# Fitting a minibinder to the strands of cobalamin synthesis protein P47K

How can a small protein cover a surface where nonpolar and charged side chains lie side by side? This site on cobalamin synthesis protein P47K, from Betaproteobacteria, consists mostly of β-strands that mix valines and isoleucines with lysines, arginines and acidic groups. Burying the nonpolar groups releases water, but burying a charge without a partner is costly.

Target sequence: MHHHRDDIHSFVFESERAFDPMKLERYIGSLTSVYGPDMLRYKGVLYLDGVDRRVVFQGVHMLAVSDALDPWGTRTPSSKIVFIGRNLPEEAICRGLATCLVR

The starting minibinder has 66 residues and meets the target through two helices and adjoining loops.

Starting sequence: DPSFEKTVRSIRIALSEFKDPNFPGYSRSDYENLLKVIDILLEIEPPENQKELRKLKKELEKLMNQ

Predicted starting complex, target first:
Amino acid sequence: MHHHRDDIHSFVFESERAFDPMKLERYIGSLTSVYGPDMLRYKGVLYLDGVDRRVVFQGVHMLAVSDALDPWGTRTPSSKIVFIGRNLPEEAICRGLATCLVR
Amino acid sequence: DPSFEKTVRSIRIALSEFKDPNFPGYSRSDYENLLKVIDILLEIEPPENQKELRKLKKELEKLMNQ
């Protein structure tokens, strides 16, 4: 039973392009609605357009200012988001995330 | 932390399936993807979560070397 539908999969999305915070929030909301918490786990740090700090991303509390971490400082800003779950459409999710990038 | 506990549980399920003959379809790329996930979590998680993540990484590396 090679690669059946209940196999666990994981992947990473990385980008040095900033996310549009509003597009990203809408996309993640749609994604979690379709796949639900039991089928999709995600966590990461975001580079958001207009935000000079690293922002922790997980669950429904995305983009809250109180979740901001330290400034980027000398680091090259980048988003890194991990996904773990079953039946995750990696290519579709990564394409959707890419549509939320501003530059 | 309930979110971290859920993340760890998901990784442990994956590790147990990698070892299980009833799930023989996992490839090298599945192992490599999970390793990359753990490495990114090590980069972003607070210090209190690091020990558990290092333990998970070591277990995965052991499976990858079989």

All structures and effects here come from computation, and none has been measured in an experiment. Each trial makes one replacement in the parent, meaning the best design so far.

## The first helix

Problem: What does I11L do in the binder's first helix?

Solution: It is computed to be unfavorable. Binder Ile11 rests against target Ile84, whereas the leucine variant has no reliably predicted binding mode. The two side chains are isomers, so the position of the branch probably matters. The parent keeps Ile11.

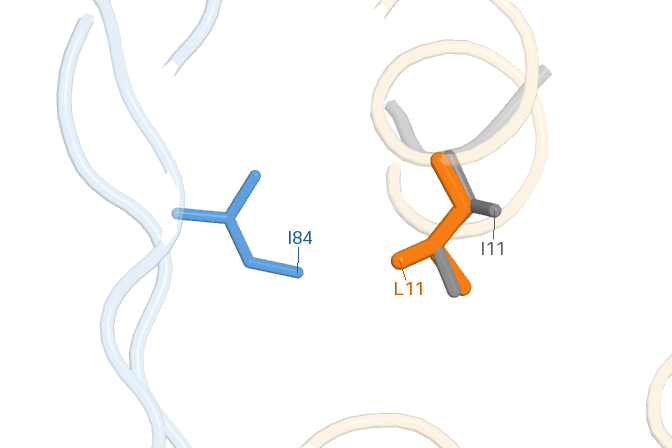
Binder replacement I11L beside target Ile84, with the old side chain gray, the new one orange and target residues blue. The close-ups each come from a single predicted structure, whose polar contacts are dashed; the description keeps to bonds found in a majority of the models.

Problem: How does S3E, near the start of that helix, fare?

Solution: This replacement is computed to be favorable and becomes the parent. Binder Ser3 hydrogen-bonds to target Gln58. The longer glutamate lies against Gln58 and forms a salt bridge with target Arg41. That charge pairing plausibly explains the gain, which comes even though binder Tyr26 stops packing against target Ile8.

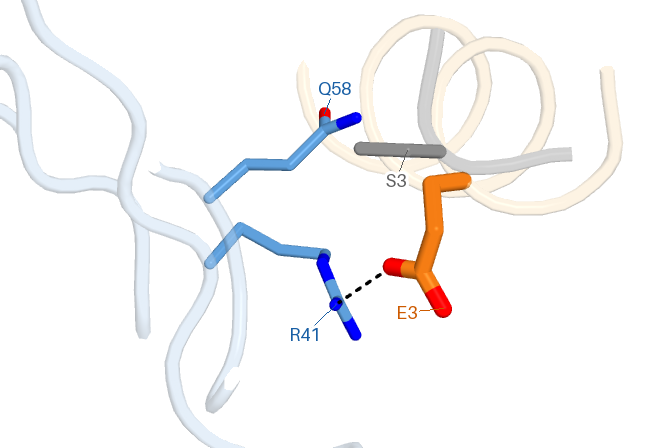
Binder replacement S3E with target Arg41 and Gln58.

Problem: What follows from E17Q, farther along the helix?

Solution: The effect is computed to be about neutral, so Glu17 stays. The salt bridge from binder Glu17 to target Arg86 disappears, but glutamine touches target Asp7 and hydrogen-bonds to the backbone of target Ile8. Elsewhere, binder Phe23 meets Asp7, while binder Leu34 loses its backbone hydrogen bond to target Ser10. These gains and losses appear to cancel.

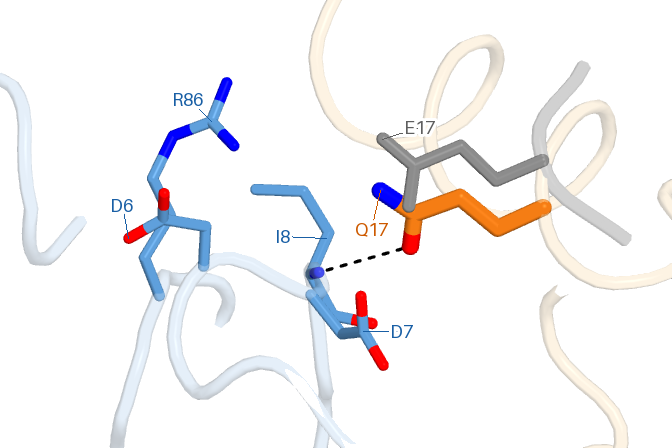
Binder replacement E17Q with target Asp6, Asp7, Ile8 and Arg86.

## The connecting loop and its flanking helices

Problem: How does the design respond to Y26F in the loop between the helices?

Solution: Y26F is computed to be strongly unfavorable, and the parent stands. Binder Tyr26 leans on target Asp7 and hydrogen-bonds to the backbone of target Ile8. Phenylalanine lacks only the hydroxyl, yet the complex can no longer be modelled with confidence. The hydroxyl likely anchors the loop.

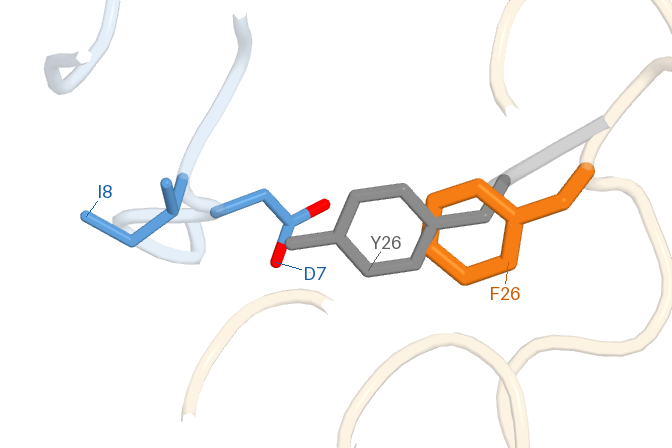
Binder replacement Y26F near target Asp7 and Ile8.

Problem: What about Y26A at the same position?

Solution: This trial is computed to be unfavorable, though less so than Y26F, and is not kept. Alanine makes no lasting contact with the target, and binder Leu41 loses touch with target Val82. Loss of the tyrosine's hydrogen bond is again a likely cause. The contacts do not explain why removing the whole ring costs less.

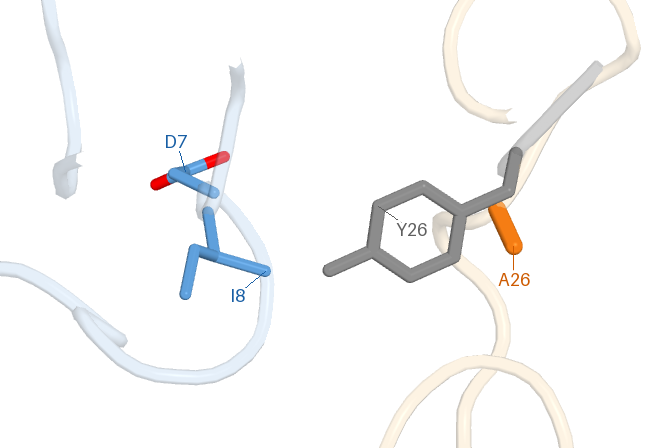
Binder replacement Y26A near target Asp7 and Ile8.

Problem: What is the effect of I40Q in the second helix?

Solution: It is computed to be strongly unfavorable, so Ile40 remains. This binder residue nestles among target Val12, Lys80 and Val82, and with glutamine the binder's placement becomes uncertain. An amide would probably shed water here without finding hydrogen-bond partners to compensate.

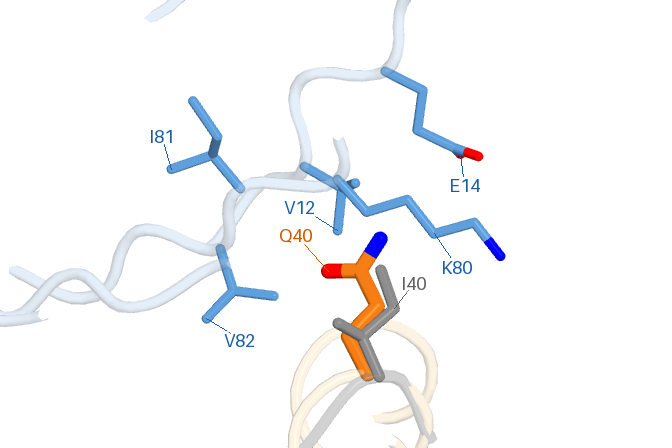
Binder replacement I40Q, laid onto the parent's pose, with target Val12, Lys80 and Val82.

Problem: Back in the first helix, how does E17I compare with the parent?

Solution: E17I is computed to be highly unfavorable and is dropped. Isoleucine cannot reproduce binder Glu17's salt bridge to target Arg86, and no dependable complex emerges. Since glutamine is tolerated, lost charge alone is an unlikely explanation. Isoleucine also lacks a polar tip and branches at the β-carbon, close to the helix backbone.

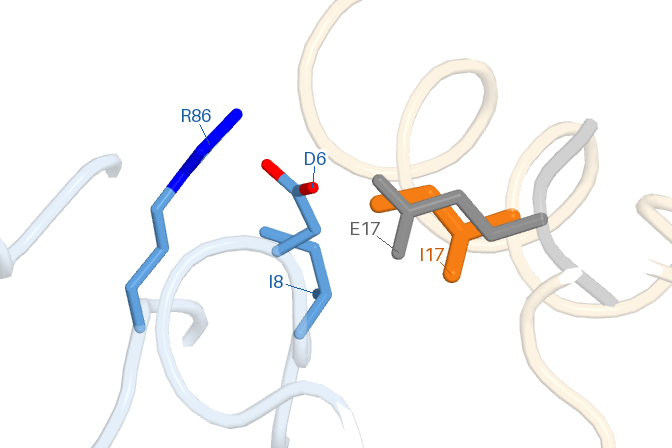
Binder replacement E17I with target Asp6, Ile8 and Arg86.

Problem: What happens with Y26L in the loop?

Solution: The result is computed to be strongly unfavorable, and Tyr26 is retained. Leucine offers nonpolar bulk but no side-chain hydrogen bond to the backbone of target Ile8, and the predicted docking is unreliable. Every replacement tried here lacks the hydroxyl, which supports its proposed role.

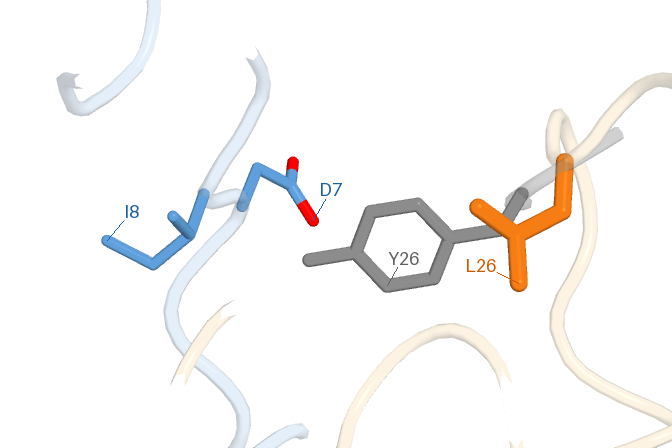
Binder replacement Y26L near target Asp7 and Ile8.

Problem: What does A14R do in the first helix?

Solution: It is computed to be very unfavorable, leaving the parent unchanged. The methyl group of binder Ala14 sits against target Ile8, while the arginine variant finds no convincing position on the target. A long, charged side chain probably crowds this close, nonpolar contact.

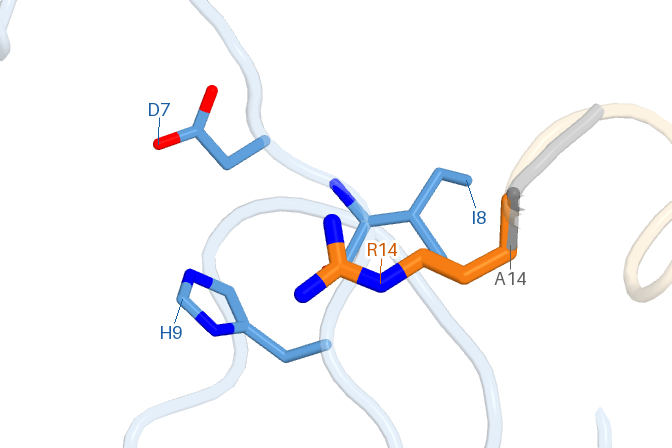
Binder replacement A14R, laid onto the parent's pose, with target Asp7, Ile8 and His9.

## The middle and start of the first helix

Problem: How does the neighboring replacement I13Q fare?

Solution: I13Q is computed to be strongly favorable and joins Glu3 in the new parent. Binder residue 13 touches target Ile8 both before and after. The new contacts arise in the second helix, where binder Val37 now also meets target Ser10 and Phe11. Glutamine may let the binder settle more closely onto the strands, although its own contacts do not account for so large a gain.

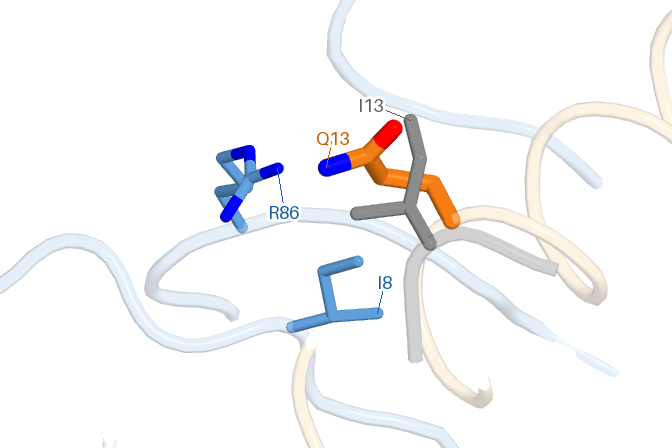
Binder replacement I13Q with target Ile8 and Arg86.

Problem: What is the consequence of K6Y?

Solution: The trial is computed to be unfavorable, so Lys6 stays. Binder Lys6 lies along target Arg41, bringing positive charges close together. Tyrosine keeps the contact and removes that apparent repulsion, so the contacts leave the loss unexplained. Like charges near each other do not guarantee that a neutral residue will do better.

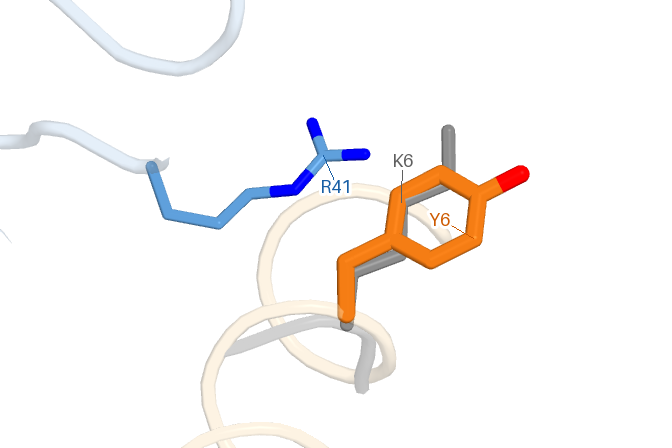
Binder replacement K6Y beside target Arg41.

## Both helices against the strands

Problem: What does I44E do at the end of the second helix?

Solution: It is computed to be strongly unfavorable and is discarded. Binder Ile44 covers target Lys43, Gly44 and Val45. Glutamate keeps only the Val45 contact and forms no salt bridge with Lys43. This spot seems to need a nonpolar cover, despite the nearby positive charge.

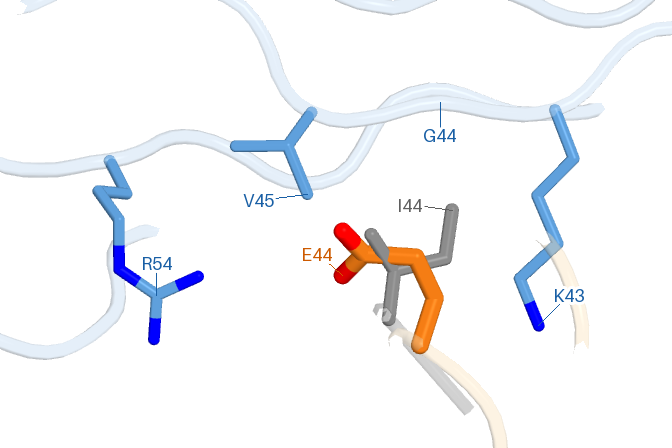
Binder replacement I44E with target Lys43, Gly44, Val45 and Arg54.

Problem: How does V37E, earlier in the same helix, turn out?

Solution: V37E is computed to be highly unfavorable, and the parent is kept. Binder Val37 fits against target Ser10, Phe11, Val82 and Ile84. With glutamate, the model cannot place the binder with any certainty. The longer side chain would probably crowd this largely nonpolar patch and bury an unpaired charge.

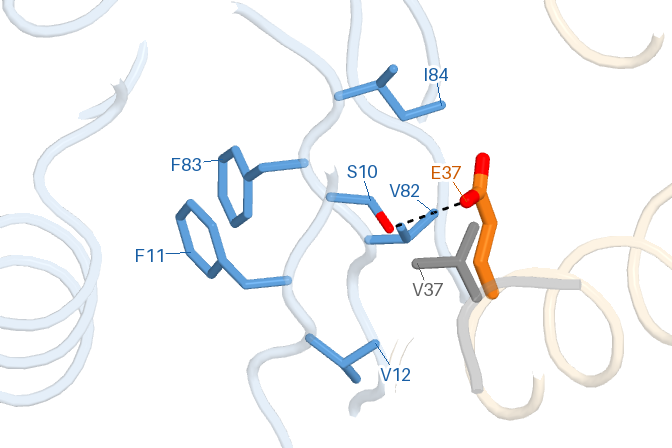
Binder replacement V37E with target Ser10, Phe11, Val82 and Ile84.

Problem: What comes of E17T in the first helix?

Solution: This replacement is computed to be strongly unfavorable, so Glu17 remains. In the current parent, binder Glu17 touches target Ile8 as well as pairing with target Arg86. Threonine yields no trustworthy arrangement. It is polar, but short and β-branched. Together with the glutamine and isoleucine results, this suggests a need for a long, unbranched stem with a polar end.

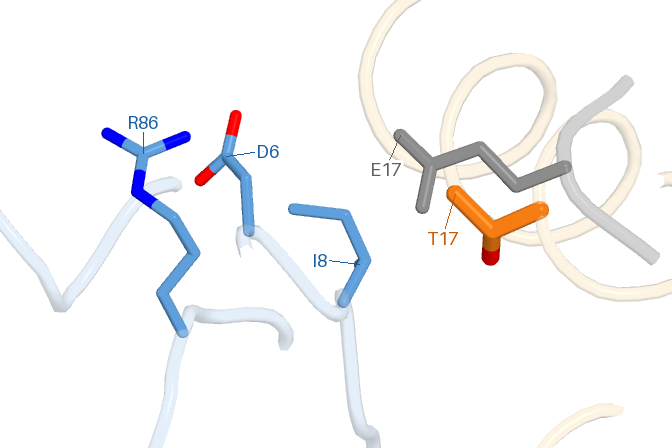
Binder replacement E17T with target Asp6, Ile8 and Arg86.

Problem: How does the second helix respond to V37I?

Solution: The change is computed to be strongly unfavorable and is not carried forward. Isoleucine adds just one carbon to binder Val37, yet the fit against target Ser10, Phe11, Val82 and Ile84 gives way to an uncertain complex. Both replacements tried here are larger than valine, which points to a tight limit on space.

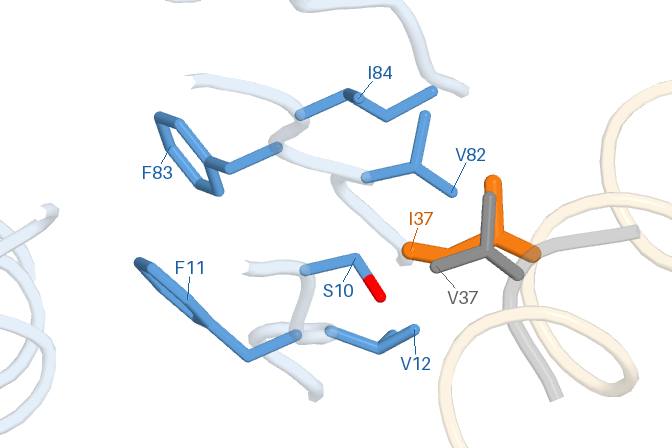
Binder replacement V37I with target Ser10, Phe11, Val82 and Ile84.

Problem: What is the effect of S10L in the binder's first helix?

Solution: S10L is computed to be favorable and is adopted. In the parent, binder Ser10 only grazes target Ile8, Arg41 and Ile84. Leucine packs against both isoleucines, although binder Glu17 loses its contact with Ile8. The larger side chain probably fills a nonpolar gap, and leucine also suits a helix well.

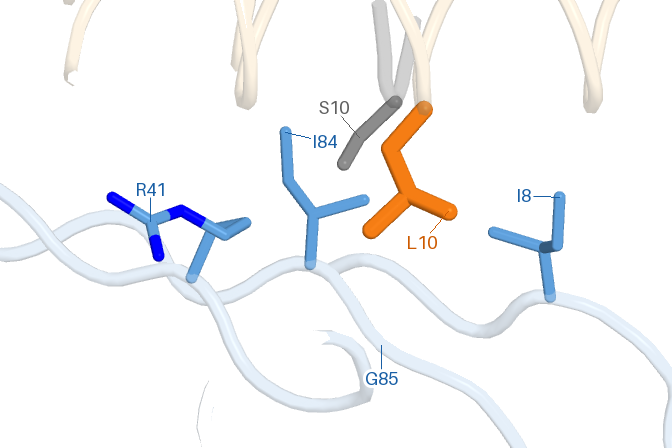
Binder replacement S10L with target Ile8, Arg41, Ile84 and Gly85.

## The whole interface

The best design carries S3E/S10L/I13Q and is computed to be far more favorable than the start, with a confidently predicted interface. In this model, binder Gln13 hydrogen-bonds to target Arg86.

Final sequence: DPEFEKTVRLIRQALSEFKDPNFPGYSRSDYENLLKVIDILLEIEPPENQKELRKLKKELEKLMNQ

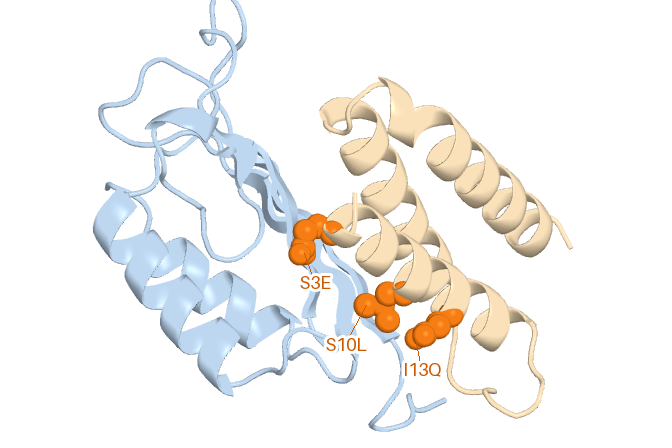
The final complex, with the target pale blue, the binder pale orange and the side chains that differ from the start as orange spheres.

The predictions favor a closely fitted nonpolar center. Binder Leu10, Ile11 and Ala14 cover target Ile8 and Ile84, while binder Val37, Ile40 and Ile44 cover the strands around target Val12, Val45 and Val82. Position 10 benefits from added bulk, but positions 14 and 37 appear to need small side chains, and position 11 prefers isoleucine to leucine.

Around that center, the predictions favor polar groups that reach a partner. Binder Glu3 pairs with target Arg41, binder Gln13 and Glu17 meet target Arg86, and binder Tyr26 hydrogen-bonds to the backbone of target Ile8. Glutamine serves about as well at position 17, and lysine is preferred to tyrosine at position 6. The models argue against polar or charged replacements at binder positions 14, 37, 40 and 44, β-branching at 17, and loss of the tyrosine hydroxyl at 26.